# Changing a minibinder's interface with UniProt A7UA95

The target is the protein with UniProt accession A7UA95.

Target sequence: ASLSLLSISDLVPDLQFIFFWMSNAIEILYFIQQKSPAYMQTIELMDDKAGSKESLLSATISANEEAMTILEEVIMYTFQQCVYYITKTLYVVLPGLLDCNPFGTEPSSEQCRRAAGVCVCAVCVMPEAVRRVVSVFQTTSDLLQQYQVHSEIQSQMFAYLFFFTNVSLFNQLIDKGPARGWFQRSRVLQIQASVKILLDWAKGAGHNHLAQKFFAKFCSTVTILASPPQQLSQMSWKALCAEHPSLKPVQLHRILTQYQLMAELGPLPIWQPSSEDEAYIYRTVDLLESFENH

Starting binder: SLRKRAEELIRKAQELLEKVEELIREAEEKGAPELVEELLKEAEELAQAAKRLARLAKIALERGDPELARLLLEAAKILLDLAEELIKLAERLLE

Structure prediction before any mutation:
Amino acid sequence: ASLSLLSISDLVPDLQFIFFWMSNAIEILYFIQQKSPAYMQTIELMDDKAGSKESLLSATISANEEAMTILEEVIMYTFQQCVYYITKTLYVVLPGLLDCNPFGTEPSSEQCRRAAGVCVCAVCVMPEAVRRVVSVFQTTSDLLQQYQVHSEIQSQMFAYLFFFTNVSLFNQLIDKGPARGWFQRSRVLQIQASVKILLDWAKGAGHNHLAQKFFAKFCSTVTILASPPQQLSQMSWKALCAEHPSLKPVQLHRILTQYQLMAELGPLPIWQPSSEDEAYIYRTVDLLESFENH
Amino acid sequence: SLRKRAEELIRKAQELLEKVEELIREAEEKGAPELVEELLKEAEELAQAAKRLARLAKIALERGDPELARLLLEAAKILLDLAEELIKLAERLLE
Repeated sequence: ASLSLLSISDLVPDLQFIFFWMSNAIEILYFIQQKSPAYMQTIELMDDKAGSKESLLSATISANEEAMTILEEVIMYTFQQCVYYITKTLYVVLPGLLDCNPFGTEPSSEQCRRAAGVCVCAVCVMPEAVRRVVSVFQTTSDLLQQYQVHSEIQSQMFAYLFFFTNVSLFNQLIDKGPARGWFQRSRVLQIQASVKILLDWAKGAGHNHLAQKFFAKFCSTVTILASPPQQLSQMSWKALCAEHPSLKPVQLHRILTQYQLMAELGPLPIWQPSSEDEAYIYRTVDLLESFENH
Repeated sequence: SLRKRAEELIRKAQELLEKVEELIREAEEKGAPELVEELLKEAEELAQAAKRLARLAKIALERGDPELARLLLEAAKILLDLAEELIKLAERLLE
């Protein structure tokens, strides 16, 4: 019950402490890395009257390596804590992308129409479900910048968030889509529009390449489902696999089956799997993705 | 307890920092080699980093994260032990 009420703003204070710990660990790790050669040089310049120089040098190397290892563990632990809190929020808000209508979100008032003066659908309010998702990504970006987190760690964070988004939306669509009507063409077009808003955010934030790589399976699925029937039915199985390499044979087969049903293209299979893939189109253990894979 | 351990490491770090200041003054009076002063400077920096880690561990305990606190205290202990070894070396070189 409490998880259903979570918003990213409720978690910001906890995230701020975690980023504070992470940032401090990174700073100290950097200090040790930059100073380790100086320690070694100081010891090597000593006169070795008692033959203890080699032992001190070895002990210093070992201590530095052990300290850096522990600090790397702190960084990894705090990174995992950040991801845990952020993805709990994402898990709650992501399903709304599948049910919202970005086209049917009219300006809520004549104030919006009059302020625009041009009657611009471009000034229509972002649907609340999409806003909640974008807000998670934006807040994460703001915190990472506030604490000046190293760019490599920022990239890893967003790579995982797009991966999580991809898995969550794909699994929900495949698992619940038939019962919820999410494979109907009008609904797919609405989903596509909602996803575009998130992708536009990713592009504006400088994360387009991460979204392209880690959000690929869900985006490919929506692209296929949104395709006109005349266009899609003329594509061979091999061509679809080449265009959508993120999709496993069982996943592509399921998507095409739902497409054929919703487009009322008859009961006879249109797309013939290659001989290589035919053994895999019924592997139901591969249908849904695991959140544990990176 | 981890809180007691954090307080002990902070106290130890403060003791080492006081000893470093004393040894720096001694090294200047004796005209010690620049290498002695470098050892003492590095020991000072290690003890300060360890104190910072121990203080962060106390914050982690107040927030109910003893596993993070344990990791921070382990790192602090290692840095303090290294700082102490550098101080001992500097003391011998001042003899």

All structures and effects on binding described here come from computation, not experiment.

1. The binder receives isoleucine in place of Glu38, which grazes target Thr42, and phenylalanine in place of Asp65, a loop residue hydrogen-bonded to target Tyr77. The changes are predicted to hurt binding, so the starting design remains the incumbent, the best so far. The complex cannot be modelled reliably, leaving the cause open.

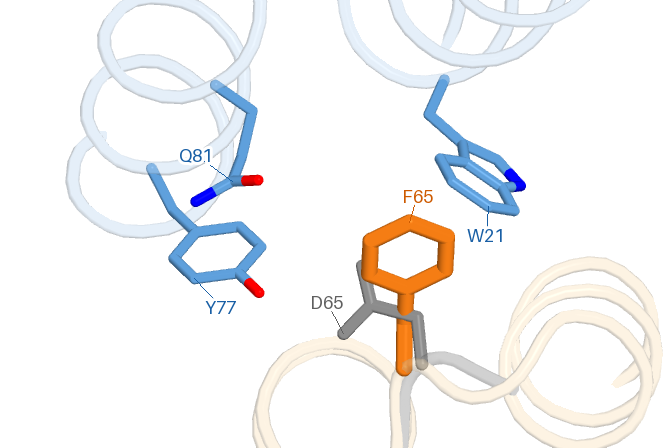
Phenylalanine (orange) in place of binder Asp65 (gray), with target Trp21, Tyr77 and Gln81 (blue). Here and below, any dashes link polar atoms that lie close in one sampled model; only those that persist from model to model count as bonds in the text.

2. Helix 2 takes phenylalanine in place of both Leu35 and Glu42, which touch target Thr42 and Tyr39 respectively, and tyrosine in place of Arg52, which meets target Asn24, Glu27 and Ile28. Helix 3 takes tryptophan in place of Leu68, nestled among target Trp21, Val74, Tyr77 and Thr78, and asparagine in place of Ile78, beside target Ala63 and Glu66. Modelled with the target, the variant is seemingly a weaker binder and is dropped. No dependable pose emerges, so no single change can be blamed.

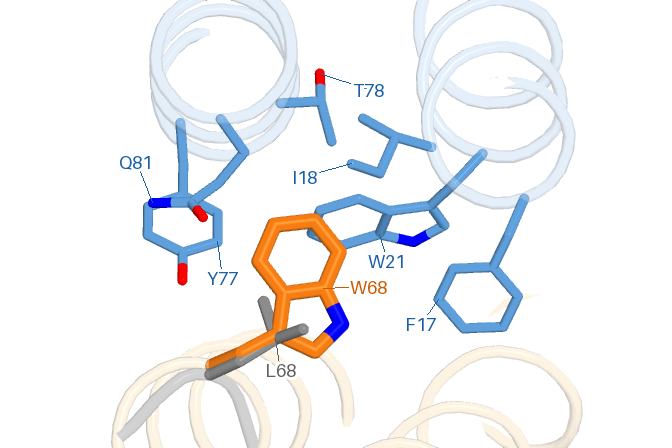
Tryptophan in place of binder Leu68, the old binder overlaid on the new pose, with target Trp21, Tyr77 and Thr78.

3. Phenylalanine goes in place of both Arg52, salt-bridged to target Glu27, and Leu56, which rests on target Phe20, Trp21 and Asn24. Glutamate goes in place of both Leu35, beside target Thr42, and Leu89, against target Met46 and Leu56. Leucine replaces Lys58, which lacks a lasting target contact. One would expect this variant to bind far more tightly, and it becomes the incumbent. Phe56 keeps its predecessor's partners, while Phe52 lies against target Asn24 without the salt bridge. Glu35 reaches target Met46, and Glu89 adds a hydrogen bond to target Ser52. Aromatic packing and the new bond may contribute, but their effects cannot be separated.

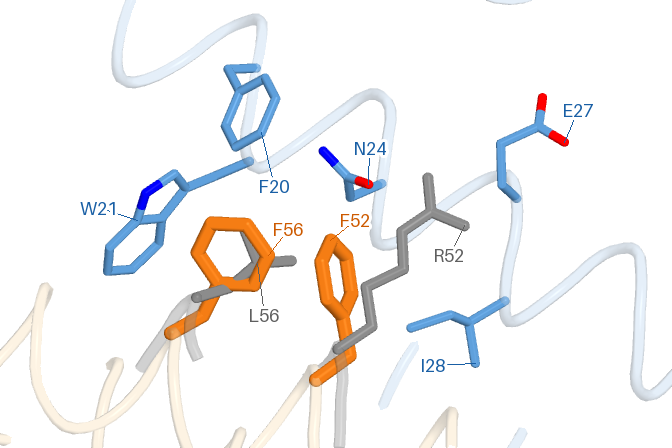
Phenylalanine in place of binder Leu56 and Arg52, with target Phe20, Trp21, Asn24, Glu27 and Ile28.

4. This trial puts leucine in place of Phe56, on target Phe20, Trp21 and Asn24, and methionine in place of Leu82, on target Thr60 and Ala63. Our calculations indicate that the pair probably disfavors complex formation, and the incumbent stays. Leu56 loses target Asn24 but makes a backbone hydrogen bond to Trp21, and Met82 trades target Thr60 for Asn64. Packing is lost elsewhere along helix 3, suggesting that it sits less snugly.

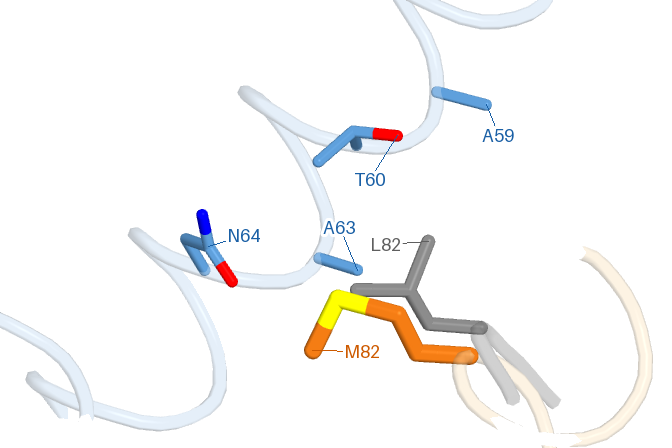
Methionine in place of binder Leu82, with target Ala59, Thr60, Ala63 and Asn64.

5. Leucine in place of Phe56 now accompanies arginine in place of Glu89, which contacts target Met46, Ser52 and Leu56. The changes are predicted to be roughly neutral for binding and are not kept. Arg89 retains those partners and the hydrogen bond, so a long side chain with a polar tip may matter more here than the sign of its charge.

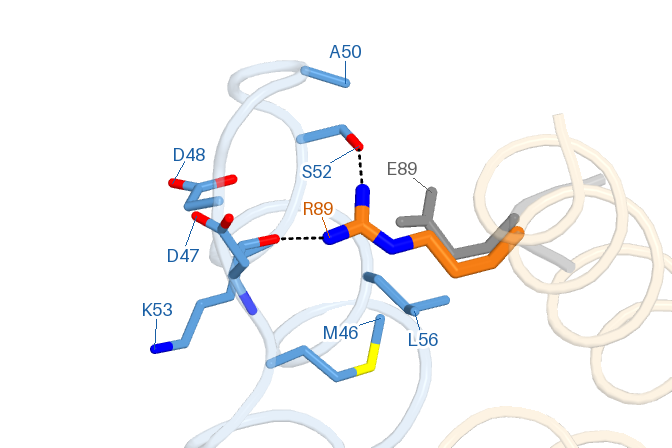
Arginine in place of binder Glu89, with target Met46, Ser52 and Leu56.

6. The only change is isoleucine in place of Phe56, where helix 2 meets target Phe20, Trp21 and Asn24. In the modelled complex, this variant appears a much stronger binder, and it becomes the incumbent. Ile56 lies against target Phe20 and Trp21, with a backbone hydrogen bond to the latter. Leucine makes that bond too, so a likelier reason is how isoleucine's compact, beta-branched shape fits these rings.

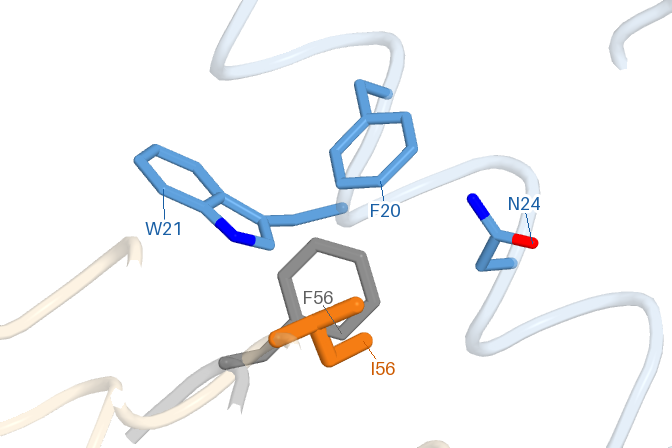
Isoleucine in place of binder Phe56, with target Phe20, Trp21 and Asn24.

7. Next comes leucine in place of Ile56, against target Phe20 and Trp21. One would expect slightly weaker binding than the incumbent's, and isoleucine stays. Leu56 has the same contacts, though some distant packing disappears around target Thr42, Leu45 and Met46. The isomers differ only in where they branch, which suggests a subtle preference of shape.

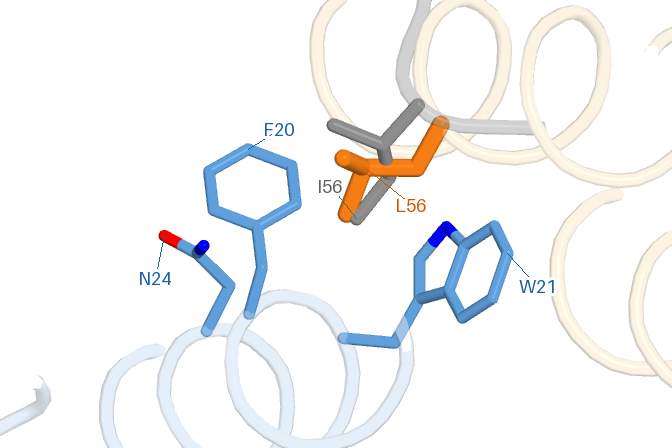
Leucine in place of binder Ile56, with target Phe20, Trp21 and Asn24.

8. Leucine in place of Ile56 is joined by glutamate in place of Ile10, off the interface in helix 1, and arginine in place of Glu67, which leans on target Tyr77. Calculations indicate little effect on complex formation, so the incumbent stands. Leu56 additionally reaches target Asn24, while Arg67 only brushes target Tyr77. Any small cost of leucine may be masked.

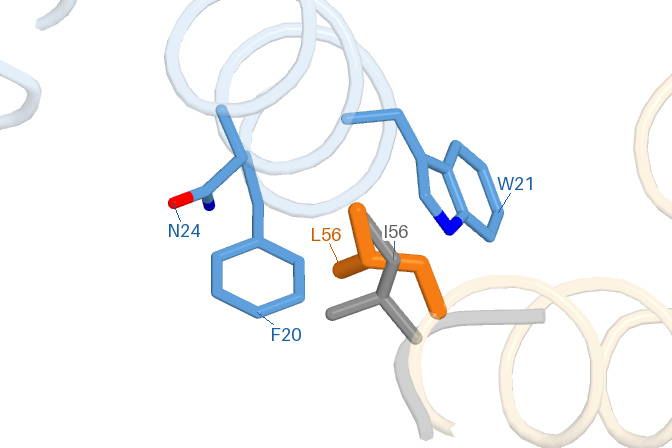
Leucine in place of binder Ile56, beside target Phe20, Trp21 and Asn24.

9. Leucine in place of Ile56 is paired with tyrosine in place of Glu85, a helix 3 residue that skims target Leu56 and Ala59. The pair is predicted to be about neutral for binding and is set aside. Tyr85 settles more fully on both target residues, so added packing need not improve a design overall.

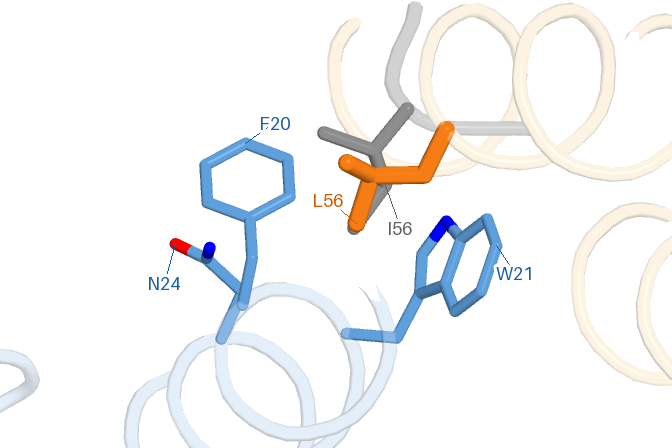
Leucine in place of binder Ile56, shown with target Phe20, Trp21 and Asn24.

10. The binder takes tyrosine in place of Glu42, which touches target Tyr39 and hydrogen-bonds to Thr42. Leucine in place of Ile56 and arginine in place of Glu67 return, with methionine in place of both Leu93, on target Met46, and Leu94, outside the interface. The modelled variant seems no different as a binder and is not kept. Tyr42 spreads across target Phe31, Tyr39 and Thr60 and hydrogen-bonds to Ser36 and Asn64. Binder Glu45, however, loses its salt bridge to target Lys35, so gains and losses may cancel.

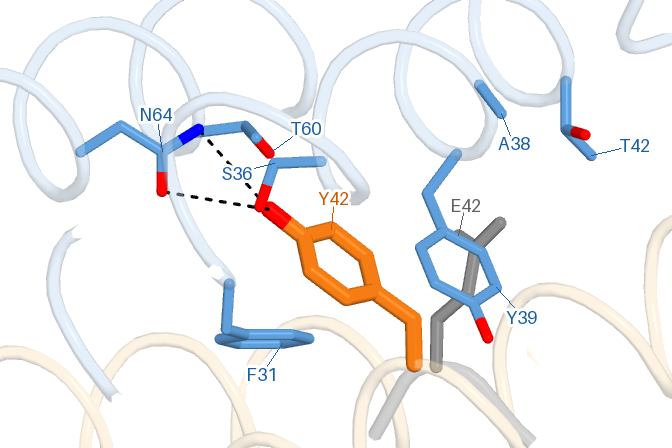
Tyrosine in place of binder Glu42, with target Phe31, Ser36, Tyr39, Thr60 and Asn64.

11. Tryptophan goes in place of Phe52, on target Asn24 and Ile28, and serine in place of Ala49, just within reach of target Ile28 and Phe31. Arginine again replaces Glu67, and lysine replaces Leu17, off the interface. One would expect about equally tight binding, and the incumbent holds. Trp52 reaches target Phe20 and hydrogen-bonds to Asn24, Ser49 meets target Ile28, and Arg67 forms a salt bridge with target Glu73. Such polar bonds may only repay the cost of displacing water.

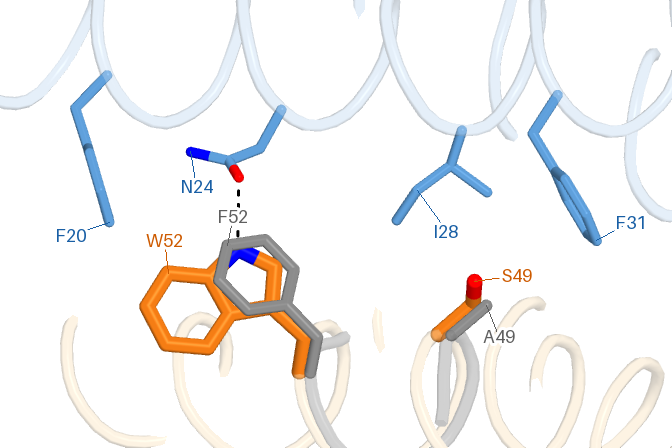
Tryptophan in place of binder Phe52 and serine in place of Ala49, with target Phe20, Asn24, Ile28 and Phe31.

12. Tyrosine in place of Glu42, beside target Tyr39 and Thr42, comes with arginine in place of both Glu67, on target Tyr77, and Ile24, off the interface in helix 1. Our calculations indicate that this set slightly favors complex formation, making it the incumbent. Tyr42 rests on target Tyr39 and Thr60 and hydrogen-bonds to Asn64. Arg67 keeps target Tyr77, and Arg24 finds no steady partner on the target. A ring with a polar tip plausibly suits this mixed surface, though no trial isolates it.

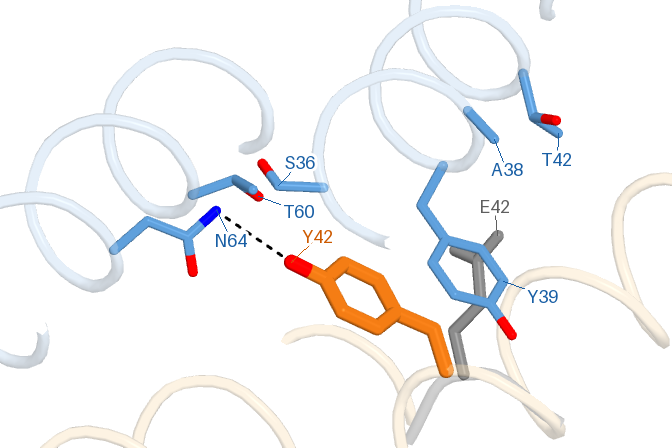
Tyrosine in place of binder Glu42, with target Tyr39, Thr42, Thr60 and Asn64.

13. Helix 3 receives glutamate in place of Leu71, which covers target Ile70, Glu73 and Val74. The change is predicted to be essentially neutral for binding, and leucine stays. Glu71 gives up that packing and sits near the like charge of target Glu73. New contacts elsewhere, including binder Glu74 on target Ile70, may compensate.

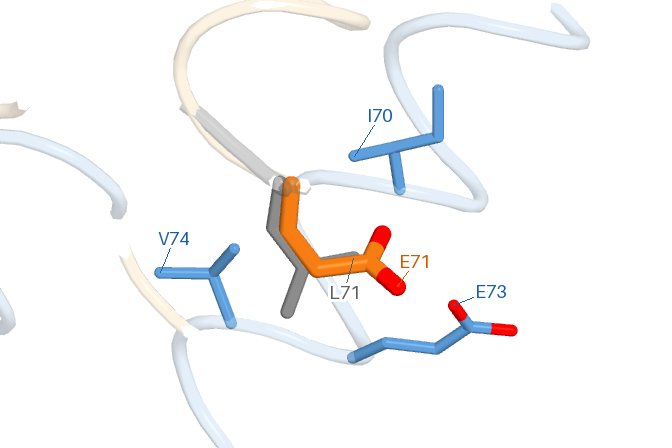
Glutamate in place of binder Leu71, with target Ile70, Glu73 and Val74.

14. This trial puts isoleucine in place of Arg24, off the interface; glutamate in place of Tyr42, which contacts target Tyr39, Thr60 and Asn64; and leucine in place of Ile56, on target Phe20 and Trp21. Modelled in the complex, the variant is seemingly a weaker binder and is dropped. Glu42 holds only target Tyr39, and binder Leu46 loses target Phe31. The small effects seen in trials 7 and 12 may be adding up.

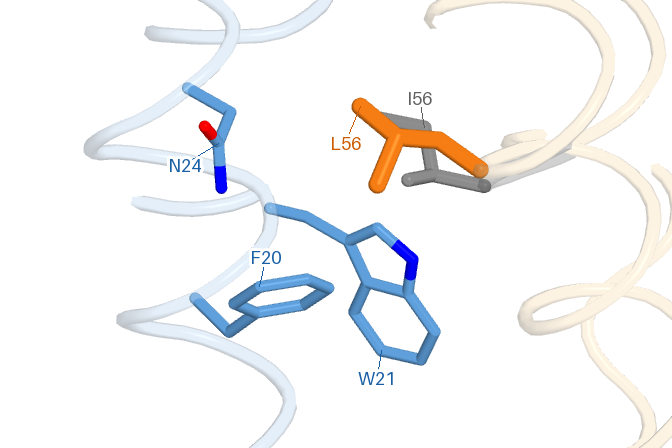
Leucine in place of binder Ile56, near target Phe20, Trp21 and Asn24.

The best design overall comes from trial 12 and is predicted to bind far better than the starting one. It carries forward Arg24, Glu35, Tyr42, Phe52, Ile56, Leu58, Arg67 and Glu89.

Final binder: SLRKRAEELIRKAQELLEKVEELRREAEEKGAPEEVEELLKYAEELAQAAKFLARIALIALERGDPRLARLLLEAAKILLDLAEELIKEAERLLE

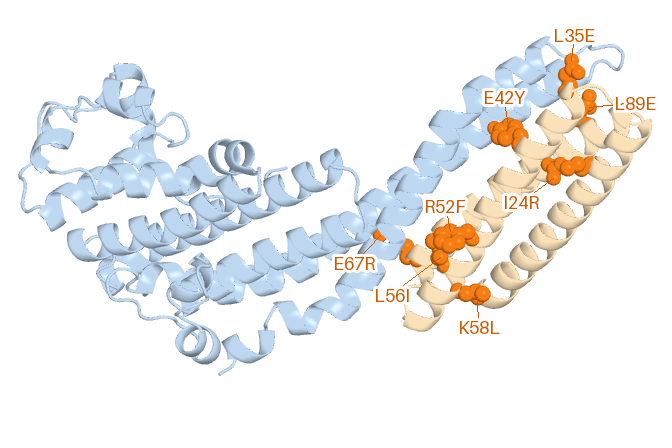
The final complex, with the target pale blue, the binder pale orange and side chains that differ from the start as orange spheres.

The predictions favor a largely hydrophobic face on binder helices 2 and 3. The clearest preference is at position 56, against target Phe20 and Trp21, where isoleucine does slightly better than leucine and far better than phenylalanine. Binder Leu53, Ile59, Leu68, Ile78, Leu79 and Leu82 supply further aliphatic packing. Polar links accompany it: Arg63 to target Asp14, Glu45 to target Lys35, and Asp65 to target Tyr77.

Tyrosine at binder position 42, an aromatic ring at 52 and long polar side chains at 35 and 89 are also favored, though only as parts of combined changes. Positions 67 and 89 appear to accept either charge, and 71 tolerates glutamate. The predictions advise against the combinations that put large aromatics at 65 or 68 or asparagine at 78, and probably against methionine at 82 together with leucine at 56.